# Editing a nanobody against GAR1

The target was GAR1 from Halobacteriales, a subunit of the H/ACA ribonucleoprotein complex.

Target sequence: MKRAGDVVRSAQGLAIVRCPDDDHPDIGAEVVDERLTDVGRVVDVFGPVSKPYLAVTPDDATPAELLGAKLYVR

Starting nanobody: QVQLVETGGGLVQPGGSLRLSCTASGFPFDIGFMNWVRQAPGKGLEWLSSIISDGDATLYADSVKGRFTISRDNAKNTLYLQMNSLQPDDTAVYFCAKYVVSSSGVGDFYWGQGTQVTVSS

Folding the sequences together gives this model.
């Protein structure tokens, strides 16, 4: 599975994910953690073009619980 | 079609302040994040700040945190950047940017022509 990135911040119910390069998932992509547990869905792309941030709305976890998690595109 | 127009740049002394504006059309302004980026002479694009549509979530690059404040007025389709304590290193062309997904489903970043900010004694 393709790496989405790492959760680096939380803001207003969103997990903010830092992409490792410009090959990012698009809005609507579902993401999972290293254990293949569903985490949530990409709702926006922002920040630097070369290493964007993703806004992910979590399914169940709070964004703070996801800090430091490695996420992958389902 | 997506259109972004940046204004408010100019020449200021070190320690001075400027407020930039960005007017937007061609996409729903009240959805998602808006961004400020800049390009200094001979350098690539540097992301500065982002703000979510309702204004409650903001992010800043470490280089501008505490000095710059992003805000938006959705009724006017306008994004703002308040820049305080400006230093010569802040000299750049400033752009607002938006990631927009077209009707074909392809997303990309859009920005305007930019506005020049020059900080010089």
């Amino acid at each position: 599975m393709k790496r989405a990135g790492d959760v680096v911040r939380s803001a207003q119910g969103l997990a903010i994910v830092r992409c490792p390069d410009d090959d990012h998932p698009d809005i609507g992509a579902e993401v999972v953690d290293e254990r293949l547990t569903d985490v949530g869905r990409v709702v926006d792309v922002f920040g630097p073009v070369s290493k964007p941030y993703l806004a992910v709305t979590p399914d169940d976890a709070t964004p703070a619980e996801l800090l430091g998690a490695k996420l992958y595109v389902r | 079609q997506v259109q972004l127009v940046e204004t408010g740049g100019g020449l200021v002394q070190p320690g001075g302040s400027l407020r930039l504006s960005c007017t937007a059309s061609g996409f729903p302004f009240d959805i998602g994040f808006m961004n400020w980026v800049r390009q200094a002479p001979g350098k690539g694009l540097e992301w500065l700040s982002s703000i979510i549509s309702d204004g409650d979530a903001t992010l800043y690059a470490d280089s501008v945190k505490g000095r710059f404040t992003i805000s938006r007025d959705n009724a006017k389709n306008t994004l703002y950047l308040q820049m305080n304590s400006l230093q010569p290193d802040d000299t750049a062309v400033y752009f607002c940017a938006k990631y927009v997904v077209s009707s074909s489903g392809v997303g990309d970043f859009y920005w305007g022509q930019g506005t020049q900010v020059t900080v010089s004694s």

The site centred on a target strand carrying Asp44, Val45 and Phe46, followed by a loop of Gly47, Pro48 and Val49. Around it lay the target's Arg9, Ala11, Gln12, Ile16 and Tyr53, and another loop bearing His24, Asp26 and Ile27. The starting nanobody reached this surface with all three binding loops (CDR1, CDR2 and CDR3) and part of its framework.

Every structure, gain, loss and neutral effect described here is a computational estimate, not a measurement. Residues are numbered sequentially along each chain, without an antibody numbering scheme. All edits were to the nanobody, and each variant was built on and compared with the running best, initially the starting design.

## Asp56 to Ser

Changing Asp56 to Ser in CDR2 gave a predicted gain, and this variant became the running best. Aspartate had rested against target Gln12, whereas serine only grazed that residue and Ala11. Meanwhile, the nanobody's Ser53 gained a hydrogen bond to target Gln12, and its Asp54 settled against the same residue. A smaller, uncharged side chain may have let these neighbours fit better.

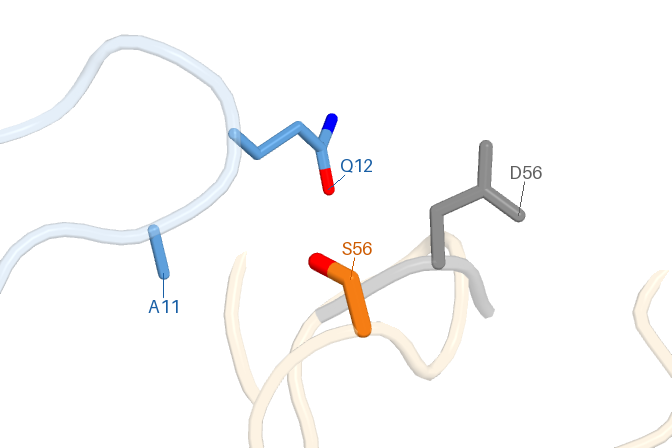
Asp56 to Ser beside target Ala11 and Gln12, with the old side chain in gray, the new one in orange and target residues in blue. These views use one predicted model apiece and draw its polar contacts as dashes; the text counts only contacts that most of the models share.

## Phe109 to Trp

In CDR3, Phe109 to Trp left predicted binding about the same and was not kept. Both rings lay against target Val45, Phe46 and Val49, so the larger one found no new partner on this hydrophobic patch.

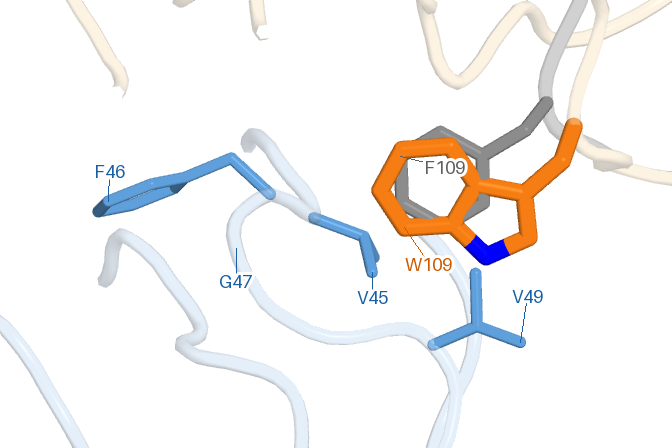
Phe109 to Trp with target Val45, Phe46, Gly47 and Val49.

## Phe33 to Glu, Ser50 to Arg, Leu59 to Trp and Tyr99 to Val

This variant combined Phe33 to Glu in CDR1, Ser50 to Arg and Leu59 to Trp in CDR2, and Tyr99 to Val in CDR3. It underperformed severely in silico and was dropped.

The nanobody could no longer be placed reliably on the target. Previously, its Phe33, Ser50 and Leu59 had all met target Phe46, while its Tyr99 covered target His24, Asp26, Ile27 and Val45. Putting charges beside a nonpolar ring and removing the tyrosine could both have been costly, but their effects were not separated.

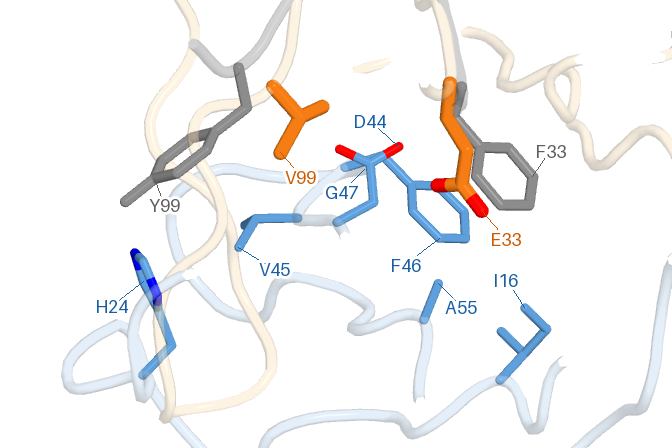
Tyr99 to Val and Phe33 to Glu, overlaid on the earlier pose, near target Ile16, His24, Asp44, Val45 and Phe46.

## Ala57 to Leu

With Ala57 to Leu in CDR2, predicted binding was stronger, and the edit was carried forward. Alanine had scarcely reached target Arg9 and Ala11, but leucine fitted against both and extended to Ile16. The added nonpolar contact probably outweighed two losses: a backbone hydrogen bond from nanobody Thr58 to target Arg9, and the contact between nanobody Phe109 and target Val49.

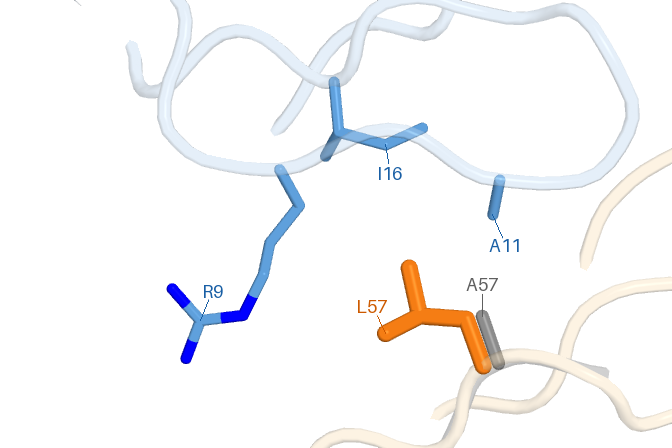
Ala57 to Leu with target Arg9, Ala11 and Ile16.

## Phe109 to Trp, alongside Leu57

Tried on the new running best, Phe109 to Trp was again predicted to be tolerated, with no clear benefit. Either aromatic side chain covered target Val45 and Phe46, and the running best was unchanged.

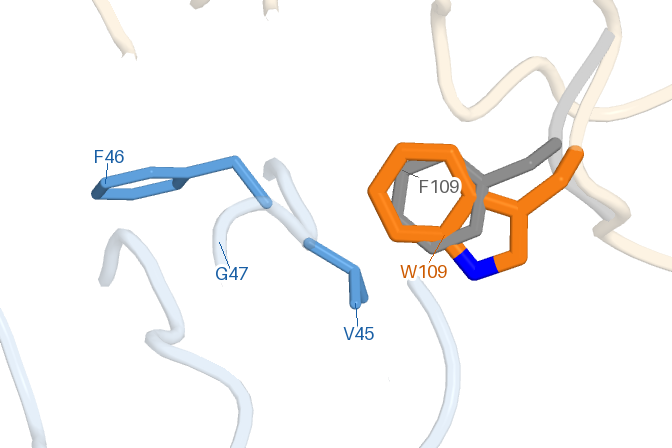
Phe109 to Trp with target Val45, Phe46 and Gly47.

## Ile52 to Ala, Thr58 to Ile, Val106 to Arg and Phe109 to Trp

Ile52 to Ala and Thr58 to Ile in CDR2 came with Val106 to Arg and Phe109 to Trp in CDR3. The combination outperformed the running best in silico, and all four edits were kept.

Trp109 reached target Val49 as well as Val45 and Phe46. Ala52 gave up isoleucine's contacts with target Ala11 and Gln12, position 58 had no stable partner before or after, and Arg106 only brushed target Asp26, as valine had. The nanobody also lost Asp54's backbone hydrogen bond to target Gln12 and Leu59's contact with target Phe46. These contacts did not readily explain the gain. Tryptophan alone had been neutral, and no single edit could take the credit.

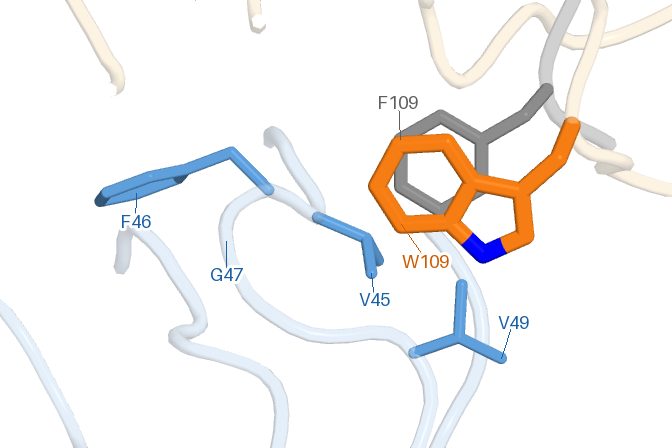
Phe109 to Trp beside target Val45, Phe46, Gly47 and Val49.

## Asn35 to Ile

A large predicted loss followed Asn35 to Ile in CDR1, and the edit was discarded. Asparagine had hydrogen-bonded to the backbone of target Gly47. Isoleucine, whose side chain cannot make that bond, leaned on target Phe46 instead, and nanobody Phe33 lost touch with target Ile16. Although nanobody Ser50 picked up a bond to the target's Gly47 backbone, it apparently could not replace the well-placed amide.

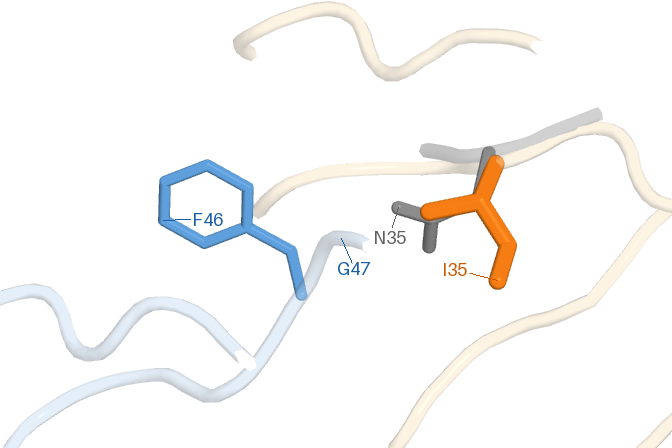
Asn35 to Ile with target Phe46 and Gly47.

## Gly32 to Ser, Phe33 to Gly, Ser56 to Thr and Leu59 to Gln

Gly32 to Ser and Phe33 to Gly in CDR1, together with Ser56 to Thr and Leu59 to Gln in CDR2, made little difference to predicted binding. None was retained.

Gly33 kept the backbone hydrogen bond to target Asp44 but had no ring to meet Ile16 and Phe46, while position 32 still just skimmed Asp44. Thr56 hydrogen-bonded to target Arg9, and Gln59 bonded to target Tyr53 and touched Pro48. The whole nanobody shifted, its Ser50 and Trp109 leaving target Phe46 as its Trp47 bonded to the backbone of target Gly47. New polar contacts may have offset the lost hydrophobic ones.

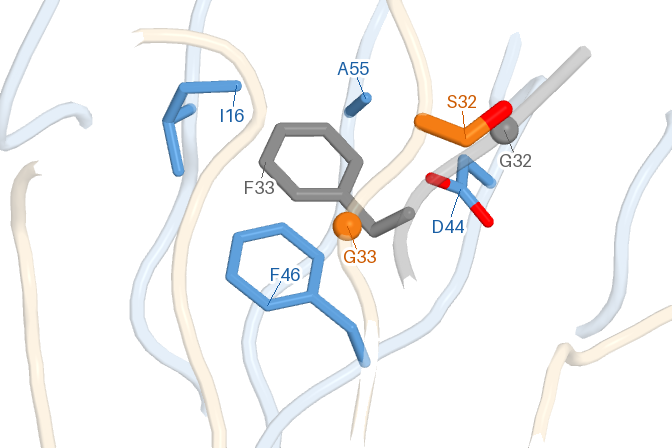
Phe33 to Gly and Gly32 to Ser with target Ile16, Asp44, Phe46 and Ala55.

## Tyr99 to Asp

The CDR3 edit Tyr99 to Asp was predicted to be highly damaging and was rejected. Tyrosine had spanned target His24, Asp26, Ile27 and Val45 and hydrogen-bonded to Asp26. With aspartate, no dependable binding arrangement emerged. The short side chain probably could not cover that surface, and it would have brought a negative charge near an acidic target residue.

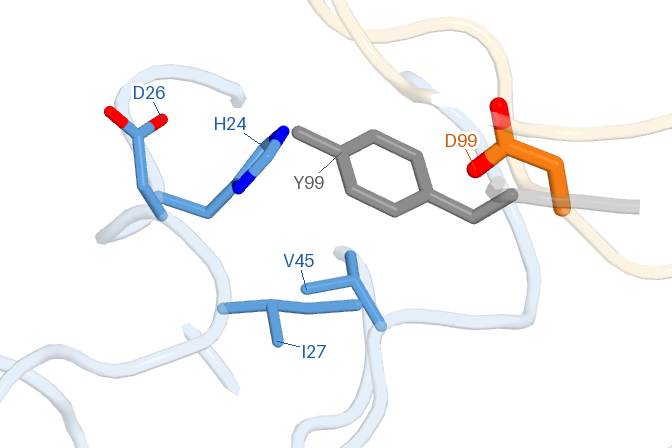
Tyr99 to Asp with target His24, Asp26, Ile27 and Val45.

## Gly107 to Lys

Predicted binding was much weaker after Gly107 to Lys in CDR3, so glycine stayed. Its backbone had hydrogen-bonded to target Asp26. Lysine instead lay against Asp26 and bonded to the backbone of target Ile27, while nanobody Tyr99 lost its close fit with Asp26. A positive charge near an aspartate might look attractive, and these contact changes alone did not explain so large a loss.

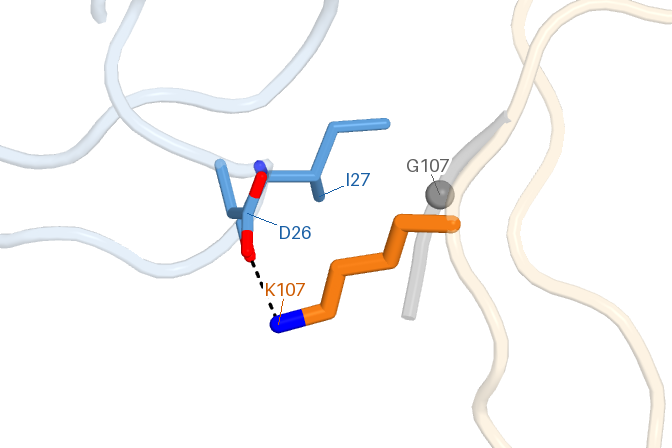
Gly107 to Lys with target Asp26 and Ile27.

## Gly32 to Met, Phe33 to Leu, Ser56 to Arg and Gly107 to Pro

Across the three loops, Gly32 to Met, Phe33 to Leu, Ser56 to Arg and Gly107 to Pro produced a large predicted loss and were set aside. The modelled complex was too uncertain to interpret. The edits removed the ring that met target Ile16 and Phe46, enlarged two lightly engaged residues, and put rigid proline where the backbone had bonded to target Asp26. Any of these could have contributed.

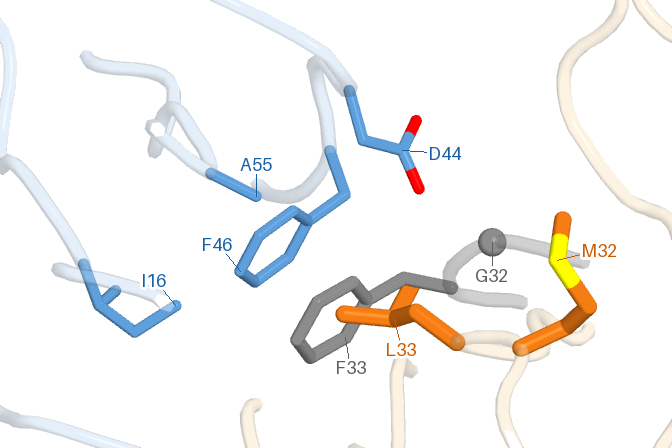
Phe33 to Leu and Gly32 to Met with target Ile16, Asp44, Phe46 and Ala55.

## Gly105 to Gln

Gly105 to Gln in CDR3 was roughly neutral in silico and was not adopted. Both residues made only glancing contact with target Asp26, although nanobody Arg106 now rested against it. Position 105 seemed to sit at the rim of the interface, with room for a side chain but little use for this one.

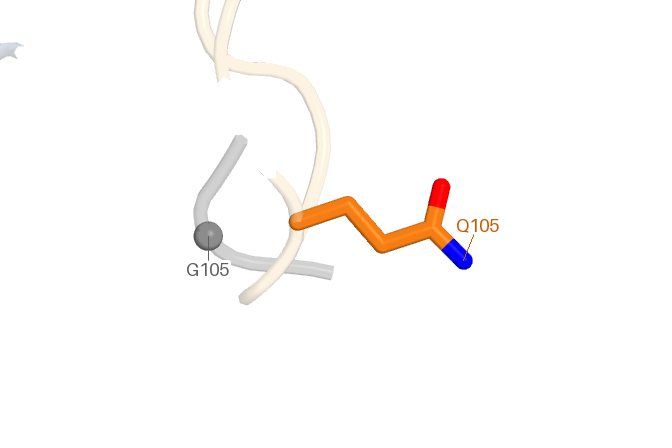
Gly105 to Gln, with no target residue near enough to be drawn.

## Leu57 to Gln

The variant carrying Leu57 to Gln in CDR2 underperformed in silico, so leucine remained. Its contacts with target Ala11 and Ile16 gave way to hydrogen bonds from glutamine to target Arg9 and the Ala11 backbone. Nanobody Ile58 and Leu59 also engaged target Arg9, and nanobody Trp47 met target Tyr53. Polar groups must shed water to bond at an interface, which may be why these additions failed to repay the lost hydrophobic fit.

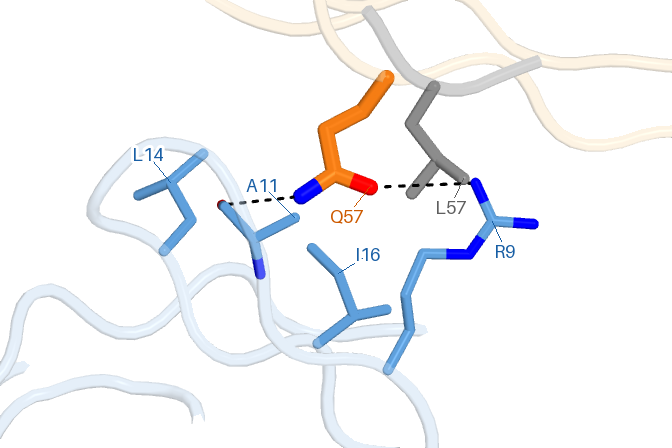
Leu57 to Gln with target Arg9, Ala11, Leu14 and Ile16.

## Phe33 to Ile

In CDR1, Phe33 to Ile weakened predicted binding and was not kept. Isoleucine preserved the backbone hydrogen bond to target Asp44 and pressed against Asp44 and Phe46, but did not reach target Ile16. Nanobody Leu57 gained contact with target Phe46. In this pose, a flat aromatic ring probably bridged the target's Ile16 and Phe46 better than a shorter, branched chain.

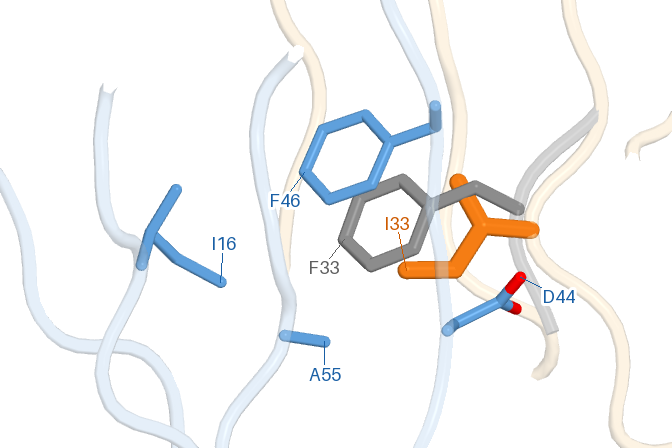
Phe33 to Ile with target Ile16, Asp44, Phe46 and Ala55.

## Leu57 to Trp

Changing Leu57 to Trp brought a predicted loss, leaving the running best in place. Tryptophan kept leucine's contacts with target Ala11 and Ile16 and added Arg9 and Phe46, so missing contacts were not the explanation. The bulky, rigid ring may simply have suited this part of CDR2 less well.

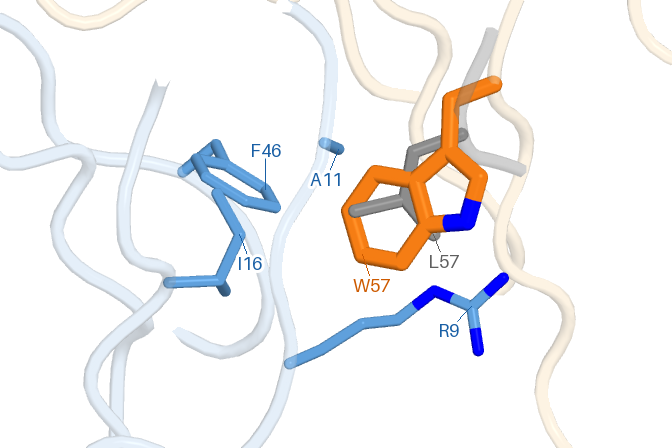
Leu57 to Trp with target Arg9, Ala11, Ile16 and Phe46.

## Gly107 to Glu

Gly107 to Glu was predicted to be tolerated, but offered no gain and was not carried forward. Like lysine, glutamate traded glycine's backbone bond to target Asp26 for contact with that residue and a bond to the backbone of target Ile27. It also put two negative charges close together, and nanobody Tyr99 lost both its hydrogen bond and its close fit with target Asp26. Why it fared so much better than lysine was not evident from the contacts.

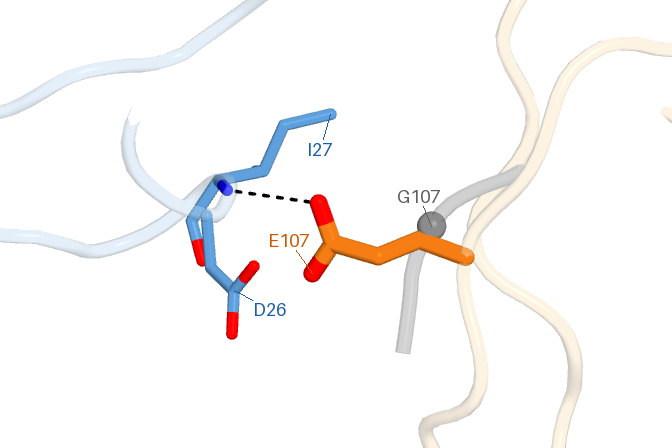
Gly107 to Glu with target Asp26 and Ile27.

## Ser50 to Tyr

After Ser50 to Tyr in CDR2, predicted binding was far weaker, and the edit was dropped. Serine had sat directly against target Phe46, and the tyrosine variant had no trustworthy placement on the target. There was probably too little room for another ring.

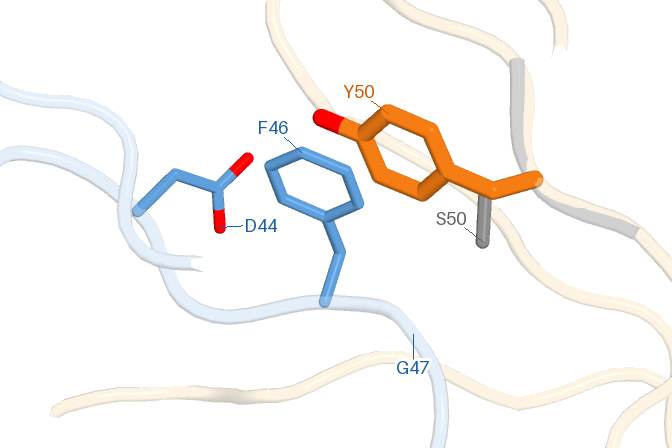
Ser50 to Tyr, overlaid on the earlier pose, near target Asp44, Phe46 and Gly47.

## Gly32 to Asp, Ser50 to His, Arg106 to Tyr and Trp109 to Gln

Together, Gly32 to Asp, Ser50 to His, Arg106 to Tyr and Trp109 to Gln were predicted to be severely damaging, and all were discarded. The nanobody's position could not be established with confidence. Histidine may have crowded target Phe46, aspartate may have repelled target Asp44, and glutamine would have offered target Val45, Phe46 and Val49 less nonpolar surface. No edit could be singled out.

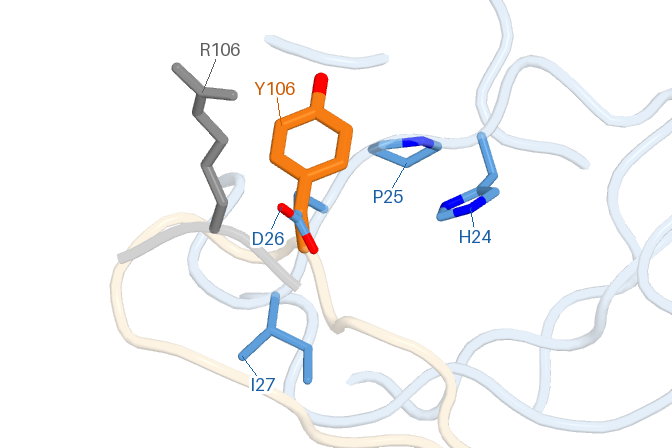
Arg106 to Tyr, overlaid on the earlier pose, near target His24, Pro25, Asp26 and Ile27.

## Met34 to Ser

Met34 to Ser in CDR1 underperformed in silico and was not retained. Neither residue touched the target consistently, yet nanobody Lys98 lost its salt bridge to target Asp44, and nanobody Phe33 exchanged contact with target Ile16 for Asp44. The nanobody's Ser56 and Leu59 gained contacts with target Gln12 and Phe46, respectively. This methionine usually points into an antibody domain's core, so shrinking it may have disturbed the support beneath the loops.

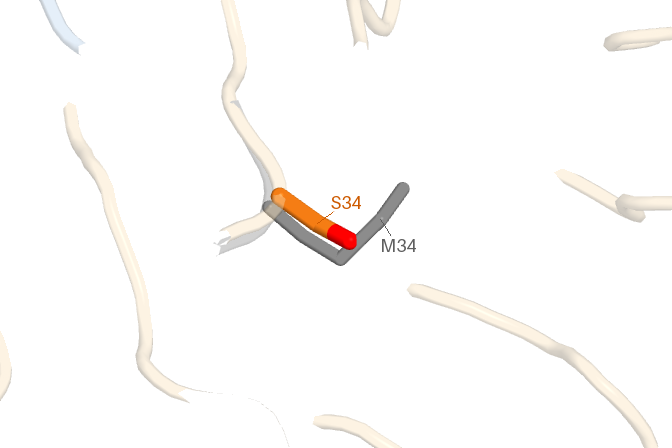
Met34 to Ser, with no target residue near enough to be drawn.

## The final design

The overall best was the variant that combined Asp56 to Ser and Ala57 to Leu with Ile52 to Ala, Thr58 to Ile, Val106 to Arg and Phe109 to Trp. It far outperformed the starting design in silico, and its interface was predicted with confidence.

Final nanobody: QVQLVETGGGLVQPGGSLRLSCTASGFPFDIGFMNWVRQAPGKGLEWLSSIASDGSLILYADSVKGRFTISRDNAKNTLYLQMNSLQPDDTAVYFCAKYVVSSSGRGDWYWGQGTQVTVSS

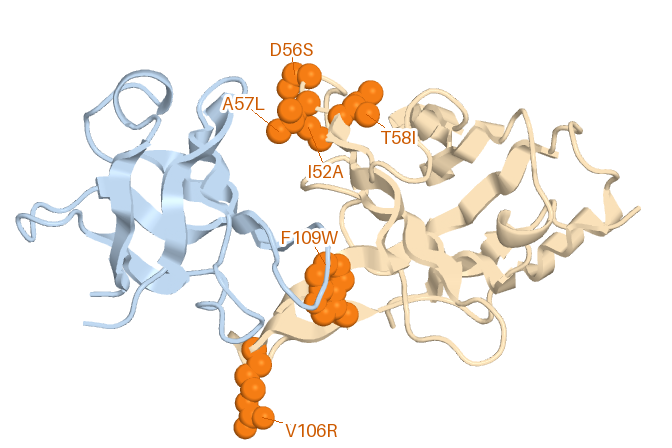
The whole final complex, with the target in pale blue, the nanobody in pale orange and side chains that differ from the start as orange spheres.

## What GAR1 wants from a binder

The predictions favored hydrophobic cover around target Phe46. Nanobody Phe33 bridged it to target Ile16, and an aromatic residue at nanobody position 109, either Phe or Trp, covered its Val45 side. At nanobody position 57, medium-sized, nonpolar leucine suited target Ala11 and Ile16 better than Ala, Gln or Trp. Removing the Phe33 ring was tolerated only with other edits and a shifted pose.

They also favored well-placed polar groups on the nanobody: Asn35 bonding to the backbone of target Gly47, and Tyr99 lying across target His24, Asp26, Ile27 and Val45 with a hydrogen bond to Asp26. In the final model, nanobody Lys98 paired with target Asp44, while nanobody Trp47, Leu59 and Val101 met target Pro48, Tyr53 and Ile27, respectively. Small, uncharged serine was preferred at nanobody positions 50 and 56.

On the nanobody, the predictions argued against bulk at position 50, isoleucine in place of Asn35 or Phe33, aspartate at 99, lysine at 107, and serine in place of Met34, even though that residue made no lasting contact with the target.